# Mutations in a minibinder against TonB

The target is the energy transducer TonB from Methylococcaceae.

Target sequence: MSRVEPRYPFRAAARGIEGWVEIDITVSPAGTVSDARVVDASPEGIFDRAALEAIRQWRFKPAFRDGRAVEQQATQIVRFRLKKRR

Starting binder sequence: GREALLAAAKAEIKRRIENEPDPDLPDDDDDYAEIIALFFIPLEPGDEGADDPDPPEPYVKVSEQYFDRNGNAKPLRLYRVTADGITLLAEPQ

Modelled complex:
């Protein structure tokens, strides 16, 4: 499987802002992301682009039904954390 | 129903992110992102209630995948989500 780590937005890191983005995706029978849409975020508008840019490059294990790969809807929650925020 | 259970699983994950620390990740950098993948896993033939949209004890199966800072996938966690809560079923090795 091939994965791309989301890039932490510079302005958010500099300001100590953490959060998450909820993204609904469709995983194709080939394991690619055929659709991705932000459906919720906290805070709004800060991490959306970074999460979407990463997720569209990911490959997932497809869902199987009766031994056959099928399309699946899934939810991703991308969490952005700062180690030193204690 | 299943949609309500999935929504409850999403809400619980968000609650954990906002209210619970995650001490399991390496801390060699100041900032990073982690991804929690929630998959609606189709029930397999033979699973209880596979064709029943409203079984007596409804549940959904959800997988959770984390990535380390190098982008390597950590072992997949499989959960059963019921009205009583979230139960870890298995971690593949």

All structures and binding effects described here are inferred by computation, not observed in experiments.

## The binder's helix, loops and first strand

With I17K in the binder's first helix, the interface is plausibly as stable as before. Isoleucine packs against target W20 and R79, whereas lysine only grazes R79, and binder E18 loses its hydrogen bond to W20. A new hydrogen bond from binder Q65 to target R3 may offset this. The starting design remains the parent, the best design so far.

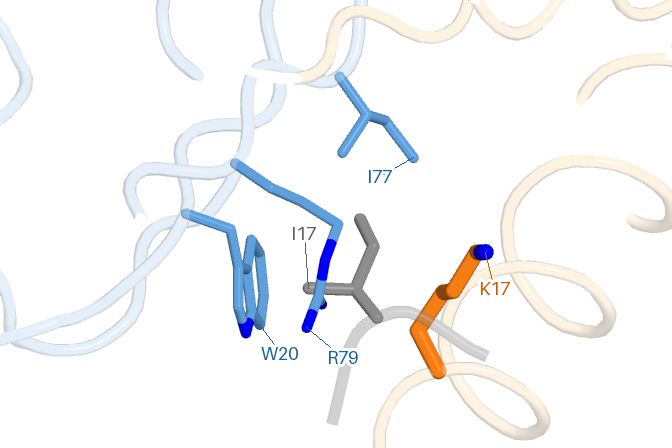
I17K near target W20, I77 and R79, with the old side chain in gray, the new one in orange and target residues in blue. The close-ups each come from a single predicted structure, whose polar contacts are dashed; only those that persist from model to model count as bonds in the text.

Taken on its own, the loop mutation L25M appears neutral for predicted binding. Leucine skims target R81, while the longer methionine rests against both R81 and K83. Binder E34 gains a salt bridge to K83, but binder Y32 gives up its hydrogen bond to R81. The mutation is not kept.

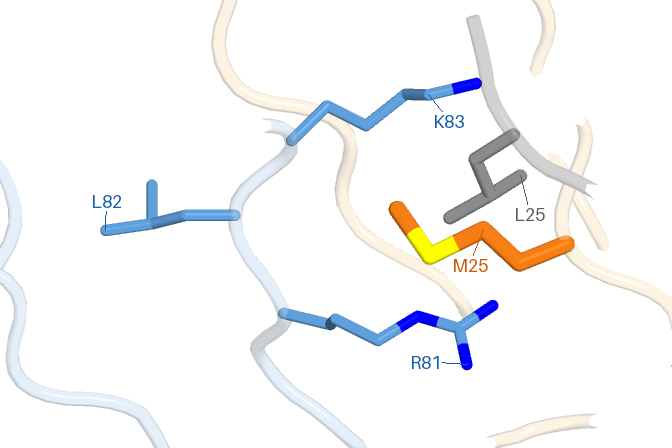
L25M near target R81, L82 and K83, with the old binder laid onto the new pose.

Judged against the parent, the F39Q candidate has a modelled hold that is neither firmer nor looser. In the binder's first strand, phenylalanine packs against target F60, Q72 and A74. Glutamine instead hydrogen-bonds to target R3 and lies against Q76, so polar contact seems able to replace aromatic packing here. The parent stands.

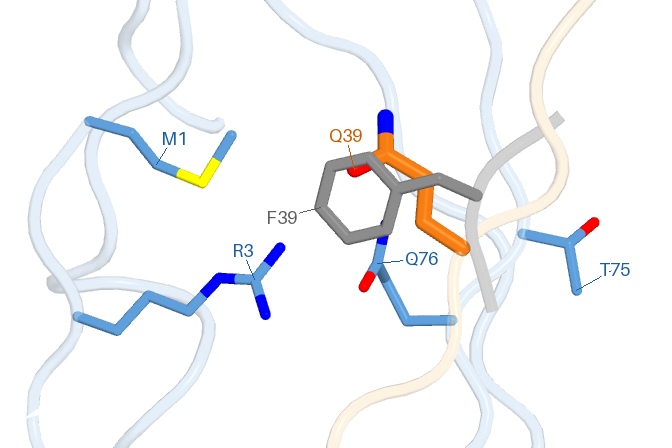
F39Q near target M1, R3, T75 and Q76, with the old binder laid onto the new pose.

K14H, in the helix, is predicted to weaken binding. Lysine lies against target W20 and E22 and forms salt bridges with target E22 and D40. The candidate cannot be placed reliably on the target, so its contacts are unknown. Histidine is shorter and mostly uncharged, and probably cannot serve this acidic patch. It is discarded.

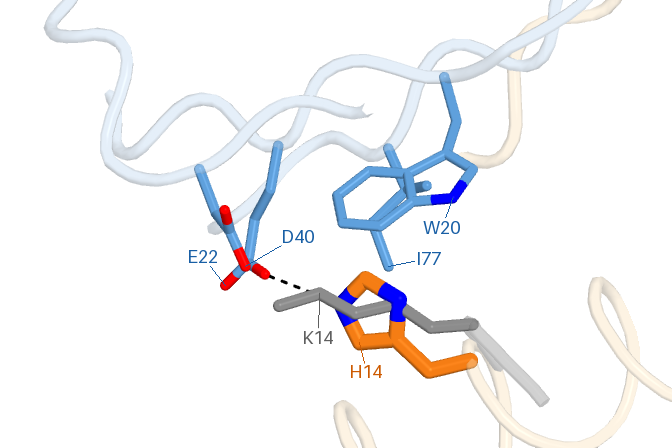
K14H near target W20, E22, D40 and I77.

K14M also compares unfavorably with the parent in predicted binding, and is dropped. Again no trustworthy pose emerges. Methionine approximates lysine's long, flexible chain but lacks its charge, which suggests that packing on target W20 is insufficient without the salt bridges to E22 and D40.

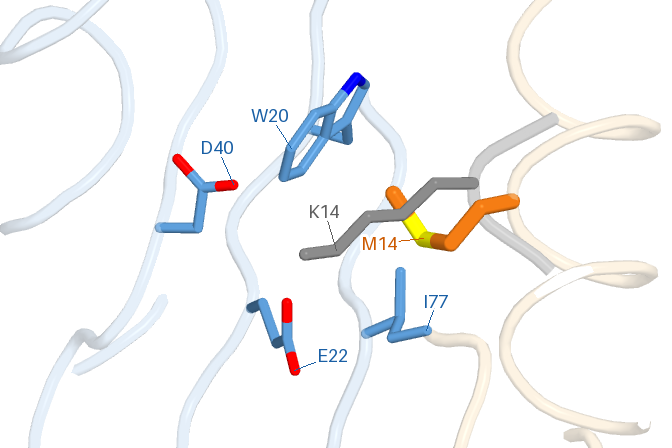
K14M near target W20, E22, D40 and I77.

Swapping in R69S is expected to leave the binder about equally effective. This loop position has only marginal contact with target E5, whether it holds arginine or serine. The positive charge apparently contributes little, despite the acid nearby, and the parent is unchanged.

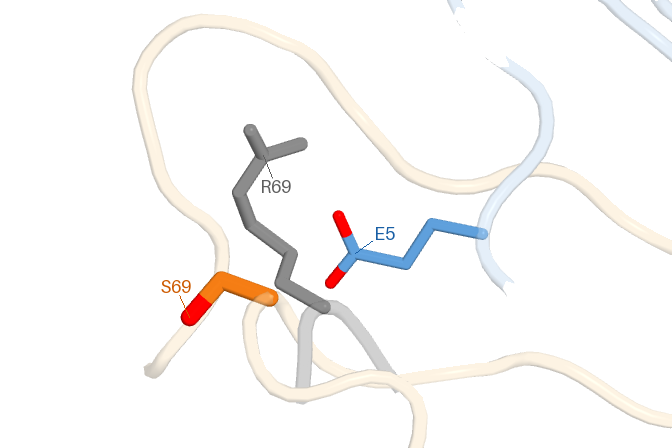
R69S near target E5.

After F40H, in the first strand, the modelled interface is about as stable as the parent's. Phenylalanine brushes target Q72 and Q73, and histidine brushes A74 and T75. Neither ring is firmly engaged in these poses, which may explain the tolerance. The mutation is not retained.

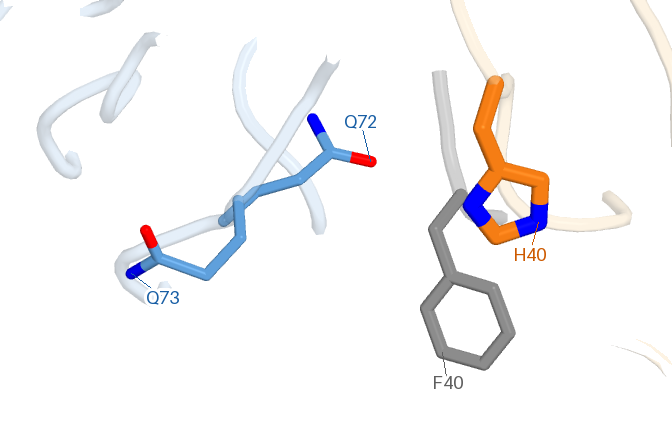
F40H near target Q72 and Q73.

K14P appears to disfavor binding strongly in the prediction, which yields no dependable pose. Like histidine and methionine, proline removes the charge that pairs with target E22 and D40. It also lacks a backbone NH and tends to break helices, a likely reason for the larger penalty. Lysine stays.

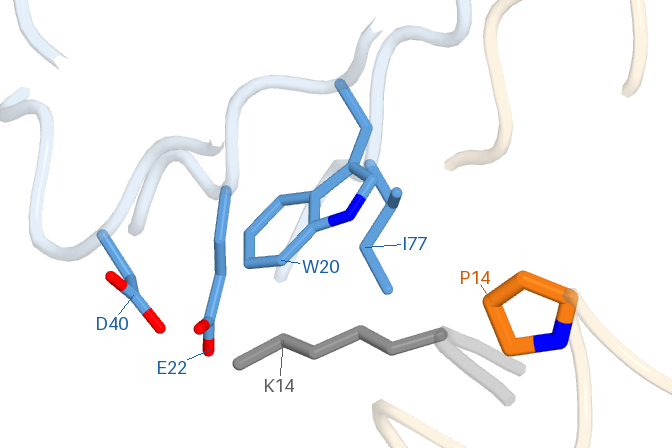
K14P laid onto the earlier design's pose, near target W20, E22, D40 and I77.

Relative to the parent, A33P gives a firmer predicted hold. Alanine, early in the first strand, packs against target P6 and F80, while proline only lightly meets E5, R81 and L82. Binder E34 gains packing on target K83, and binder Y32 loses its hydrogen bond to R81. These contacts do not readily explain the gain, though proline may restrict the backbone to a shape suited to binding. This candidate becomes the parent.

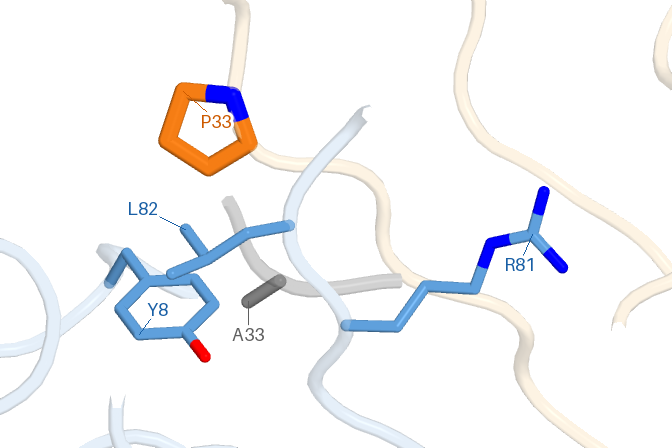
A33P near target Y8, R81 and L82, with the old binder laid onto the new pose.

E18Y, in the helix, leaves computed binding essentially as it is. Glutamate hydrogen-bonds to target W20 and S42, and tyrosine does the same, so a polar group may matter more here than a charge. Binder K14 loses its packing on target E22 and I77. The mutation is not carried forward.

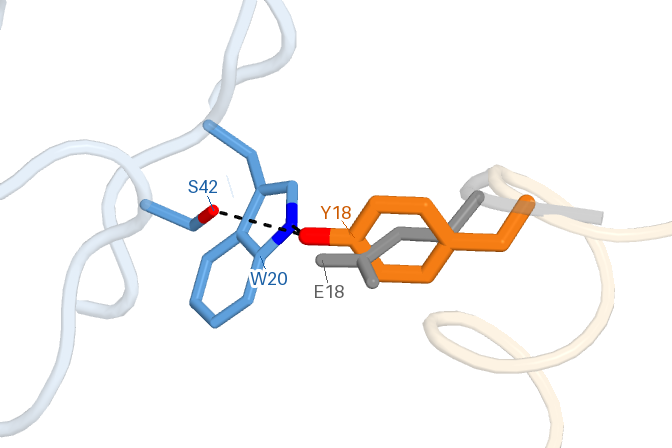
E18Y near target W20 and S42.

## The strand contacts and the helix face

I35V, in the first strand, is equivalent to the parent in predicted binding and is set aside. Isoleucine packs against target P6 and F80, whereas the smaller valine makes only glancing contact with Y8, F80 and R81. Binder F39 leaves target W58, while binder D28 settles against target K83, perhaps in compensation.

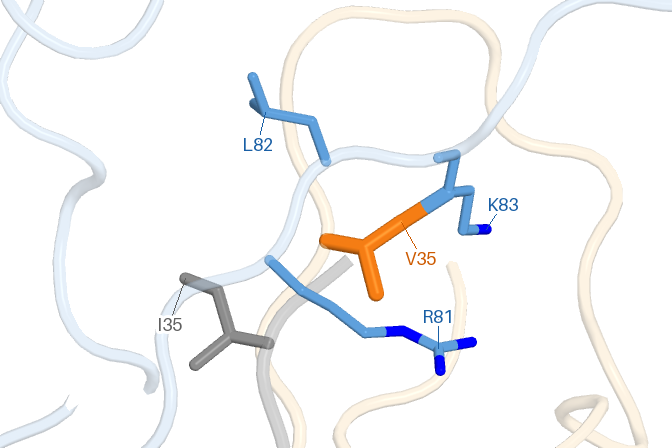
I35V near target R81, L82 and K83, with the old binder laid onto the new pose.

Introducing F40D is expected to leave affinity about the same. In the current parent, F40 pairs its backbone with target T75 and packs on T75 and I77. With aspartate the pose shifts, and a backbone hydrogen bond goes to target Q72. Binder E34 loses its pairing with target R81, and binder I35 leaves P6 and F80, but binder P42 and Q65 reach target A63 and R3. The alternative arrangement seems comparable, and the parent stands.

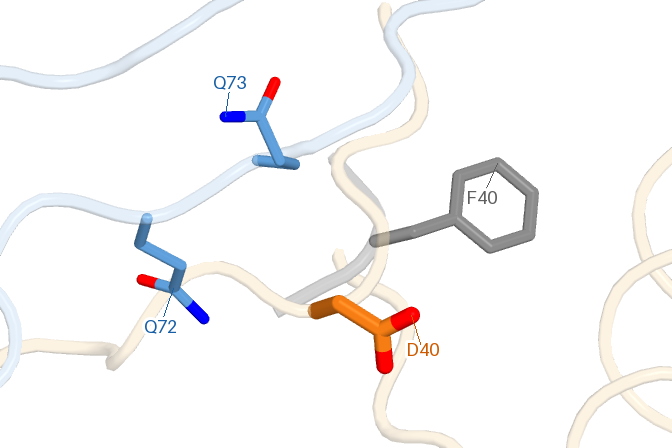
F40D near target Q72 and Q73, with the old binder laid onto the new pose.

The modelled interface after F67H, in the second strand, is plausibly less stable. Phenylalanine lies along the target loop formed by R3, V4, E5 and P6, whereas histidine keeps no consistent contact. Binder F39 and A73 also lose target R3, and F39 trades target W58 for A74. A large nonpolar ring probably anchors this region better than a smaller, polar one, so F67 stays.

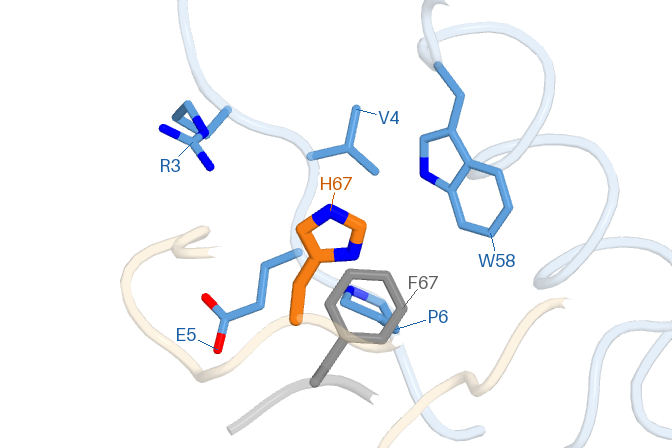
F67H near target R3, V4, E5, P6 and W58.

By itself, I13P appears to disfavor predicted binding heavily and is rejected. Isoleucine provides a hydrophobic contact from the helix to target I77, and the proline candidate has no reliable pose. Proline probably distorts the helix just beside binder K14, so the penalty cannot be assigned to lost packing alone.

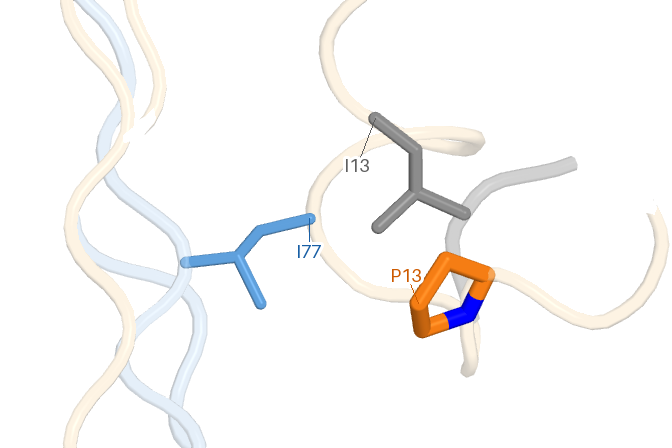
I13P laid onto the earlier design's pose, near target I77.

Compared with the parent, the I35T candidate is predicted to hold the target about as firmly. Threonine keeps isoleucine's packing on target P6 but not on F80, while binder L25 and D28 gain contact with target R81 and K83. Together with valine, it suggests that a smaller branched side chain suffices here. The parent keeps I35.

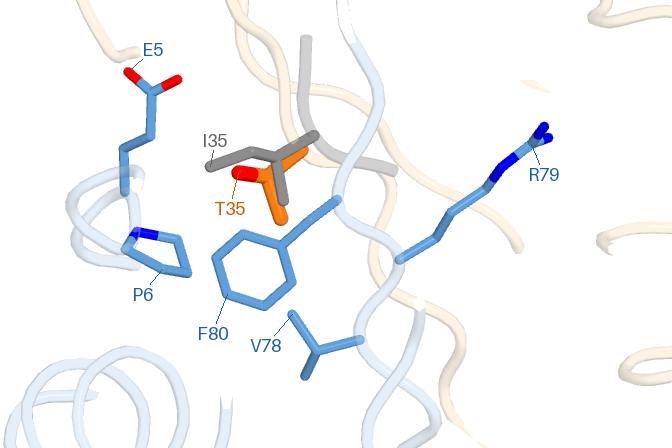
I35T near target E5, P6, V78, R79 and F80.

## Around the target's basic edge and N-terminal loop

E34Y, in the first strand, is computed to strengthen binding. Glutamate pairs its backbone with target R81, forms a salt bridge to it, and packs on R81 and K83. Tyrosine gives up the salt bridge but keeps the rest and adds target L82. A broad ring may suit these long side chains better than an exposed ion pair does. Elsewhere, binder L38 gains packing on target R79, binder R77 comes near that like charge, and binder I13 and E18 lose target I77 and S42, respectively. The new parent carries A33P and E34Y.

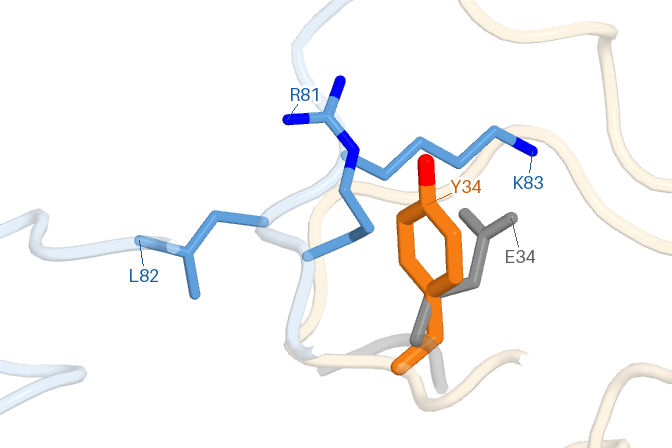
E34Y near target R81, L82 and K83.

The loop mutation D22S is on a par with the parent in modelled binding. Aspartate forms salt bridges with target R79 and R81. Serine replaces these with hydrogen bonds and still packs on R81, so a neutral polar partner seems adequate for these arginines. The mutation is not adopted.

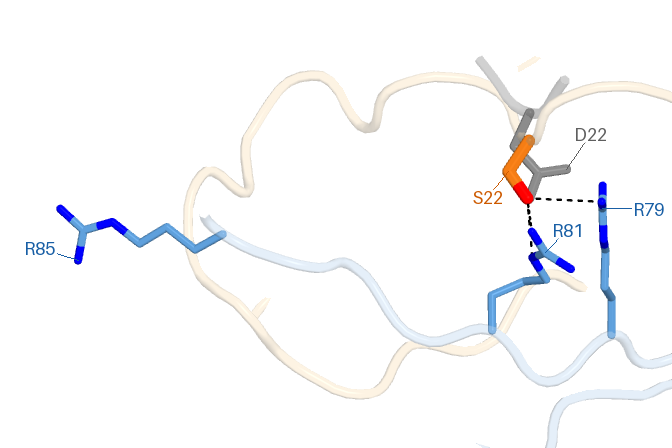
D22S near target R79, R81 and R85.

Swapping in D68L, in the second strand, is expected to give a much weaker binder. Both residues are only just in reach of target E5. Binder F67 exchanges target V4 for W58, and binder K10 gains a salt bridge to target D24, but the contacts do not account for so large a loss. Aspartate may instead support the binder's own turn beside F67. The candidate is discarded.

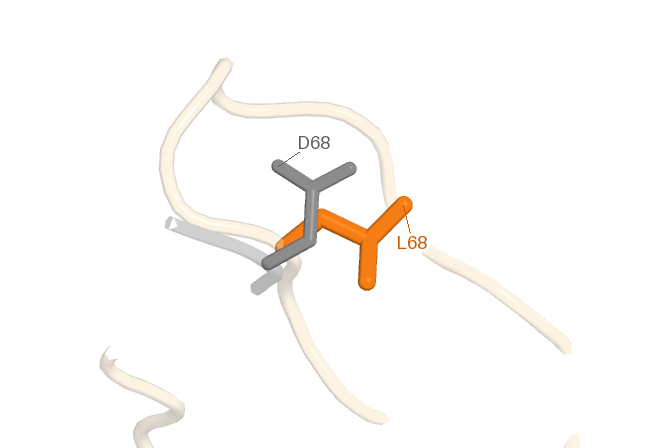
D68L, with no target residue close enough to be drawn.

With L38Y, in the first strand, the predicted interface is more stable. Tyrosine preserves leucine's backbone pairing with target I77 and its packing on I77 and R79. Binder I13 regains I77, binder I17 adds a backbone hydrogen bond to R79, and binder R77 is no longer close to that positive charge. The larger ring plausibly covers this mixed hydrophobic and basic surface better and helps seat the helix. The mutation is kept.

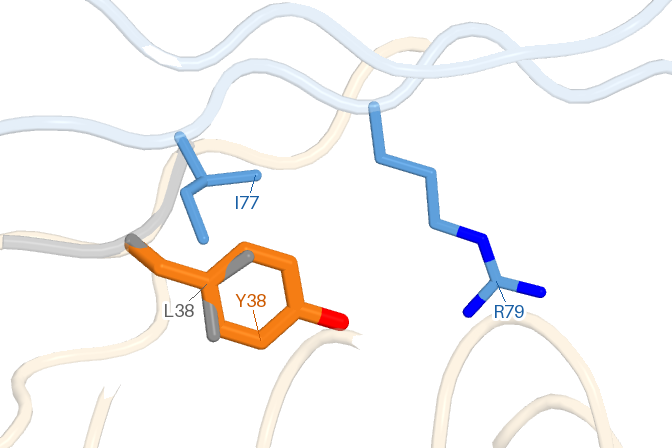
L38Y near target I77 and R79.

## The interface as a whole

The best design combines A33P, E34Y and L38Y. It is predicted to bind far better than the starting design, with a confidently modelled interface.

Final binder sequence: GREALLAAAKAEIKRRIENEPDPDLPDDDDDYPYIIAYFFIPLEPGDEGADDPDPPEPYVKVSEQYFDRNGNAKPLRLYRVTADGITLLAEPQ

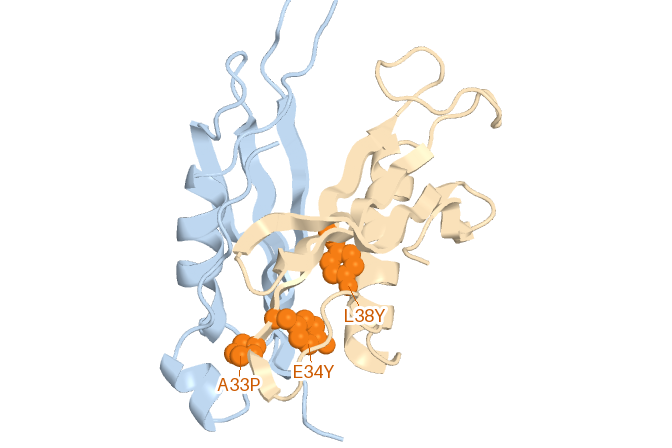
The final complex, with the target in pale blue, the binder in pale orange and the side chains that differ from the start as orange spheres.

The predictions favor a binder strand paired along the target's edge. In the final model, binder Y32, Y34, I36 and Y38 make backbone hydrogen bonds with target K83, R81, R79 and I77, respectively, each two target residues further along than at the start. Proline is favored at binder position 33, and tyrosine at 34 and 38, where the rings lie against long basic and hydrophobic side chains.

On the helix, the models favor lysine at binder position 14 for target E22 and D40, with K10 also pairing with E22 and I13 packing on target I77. At the target's R3 to P6 loop, they favor a large nonpolar ring at binder position 67, with aspartate retained at 68. Binder positions 17, 18, 22, 25, 35, 39, 40 and 69 tolerate the mutations tried, without a clear predicted gain.

The changes to avoid, by these predictions, are removing the charge at binder position 14, placing proline in the helix at 13 or 14, putting histidine at 67, and putting leucine at 68 even though that position scarcely meets the target.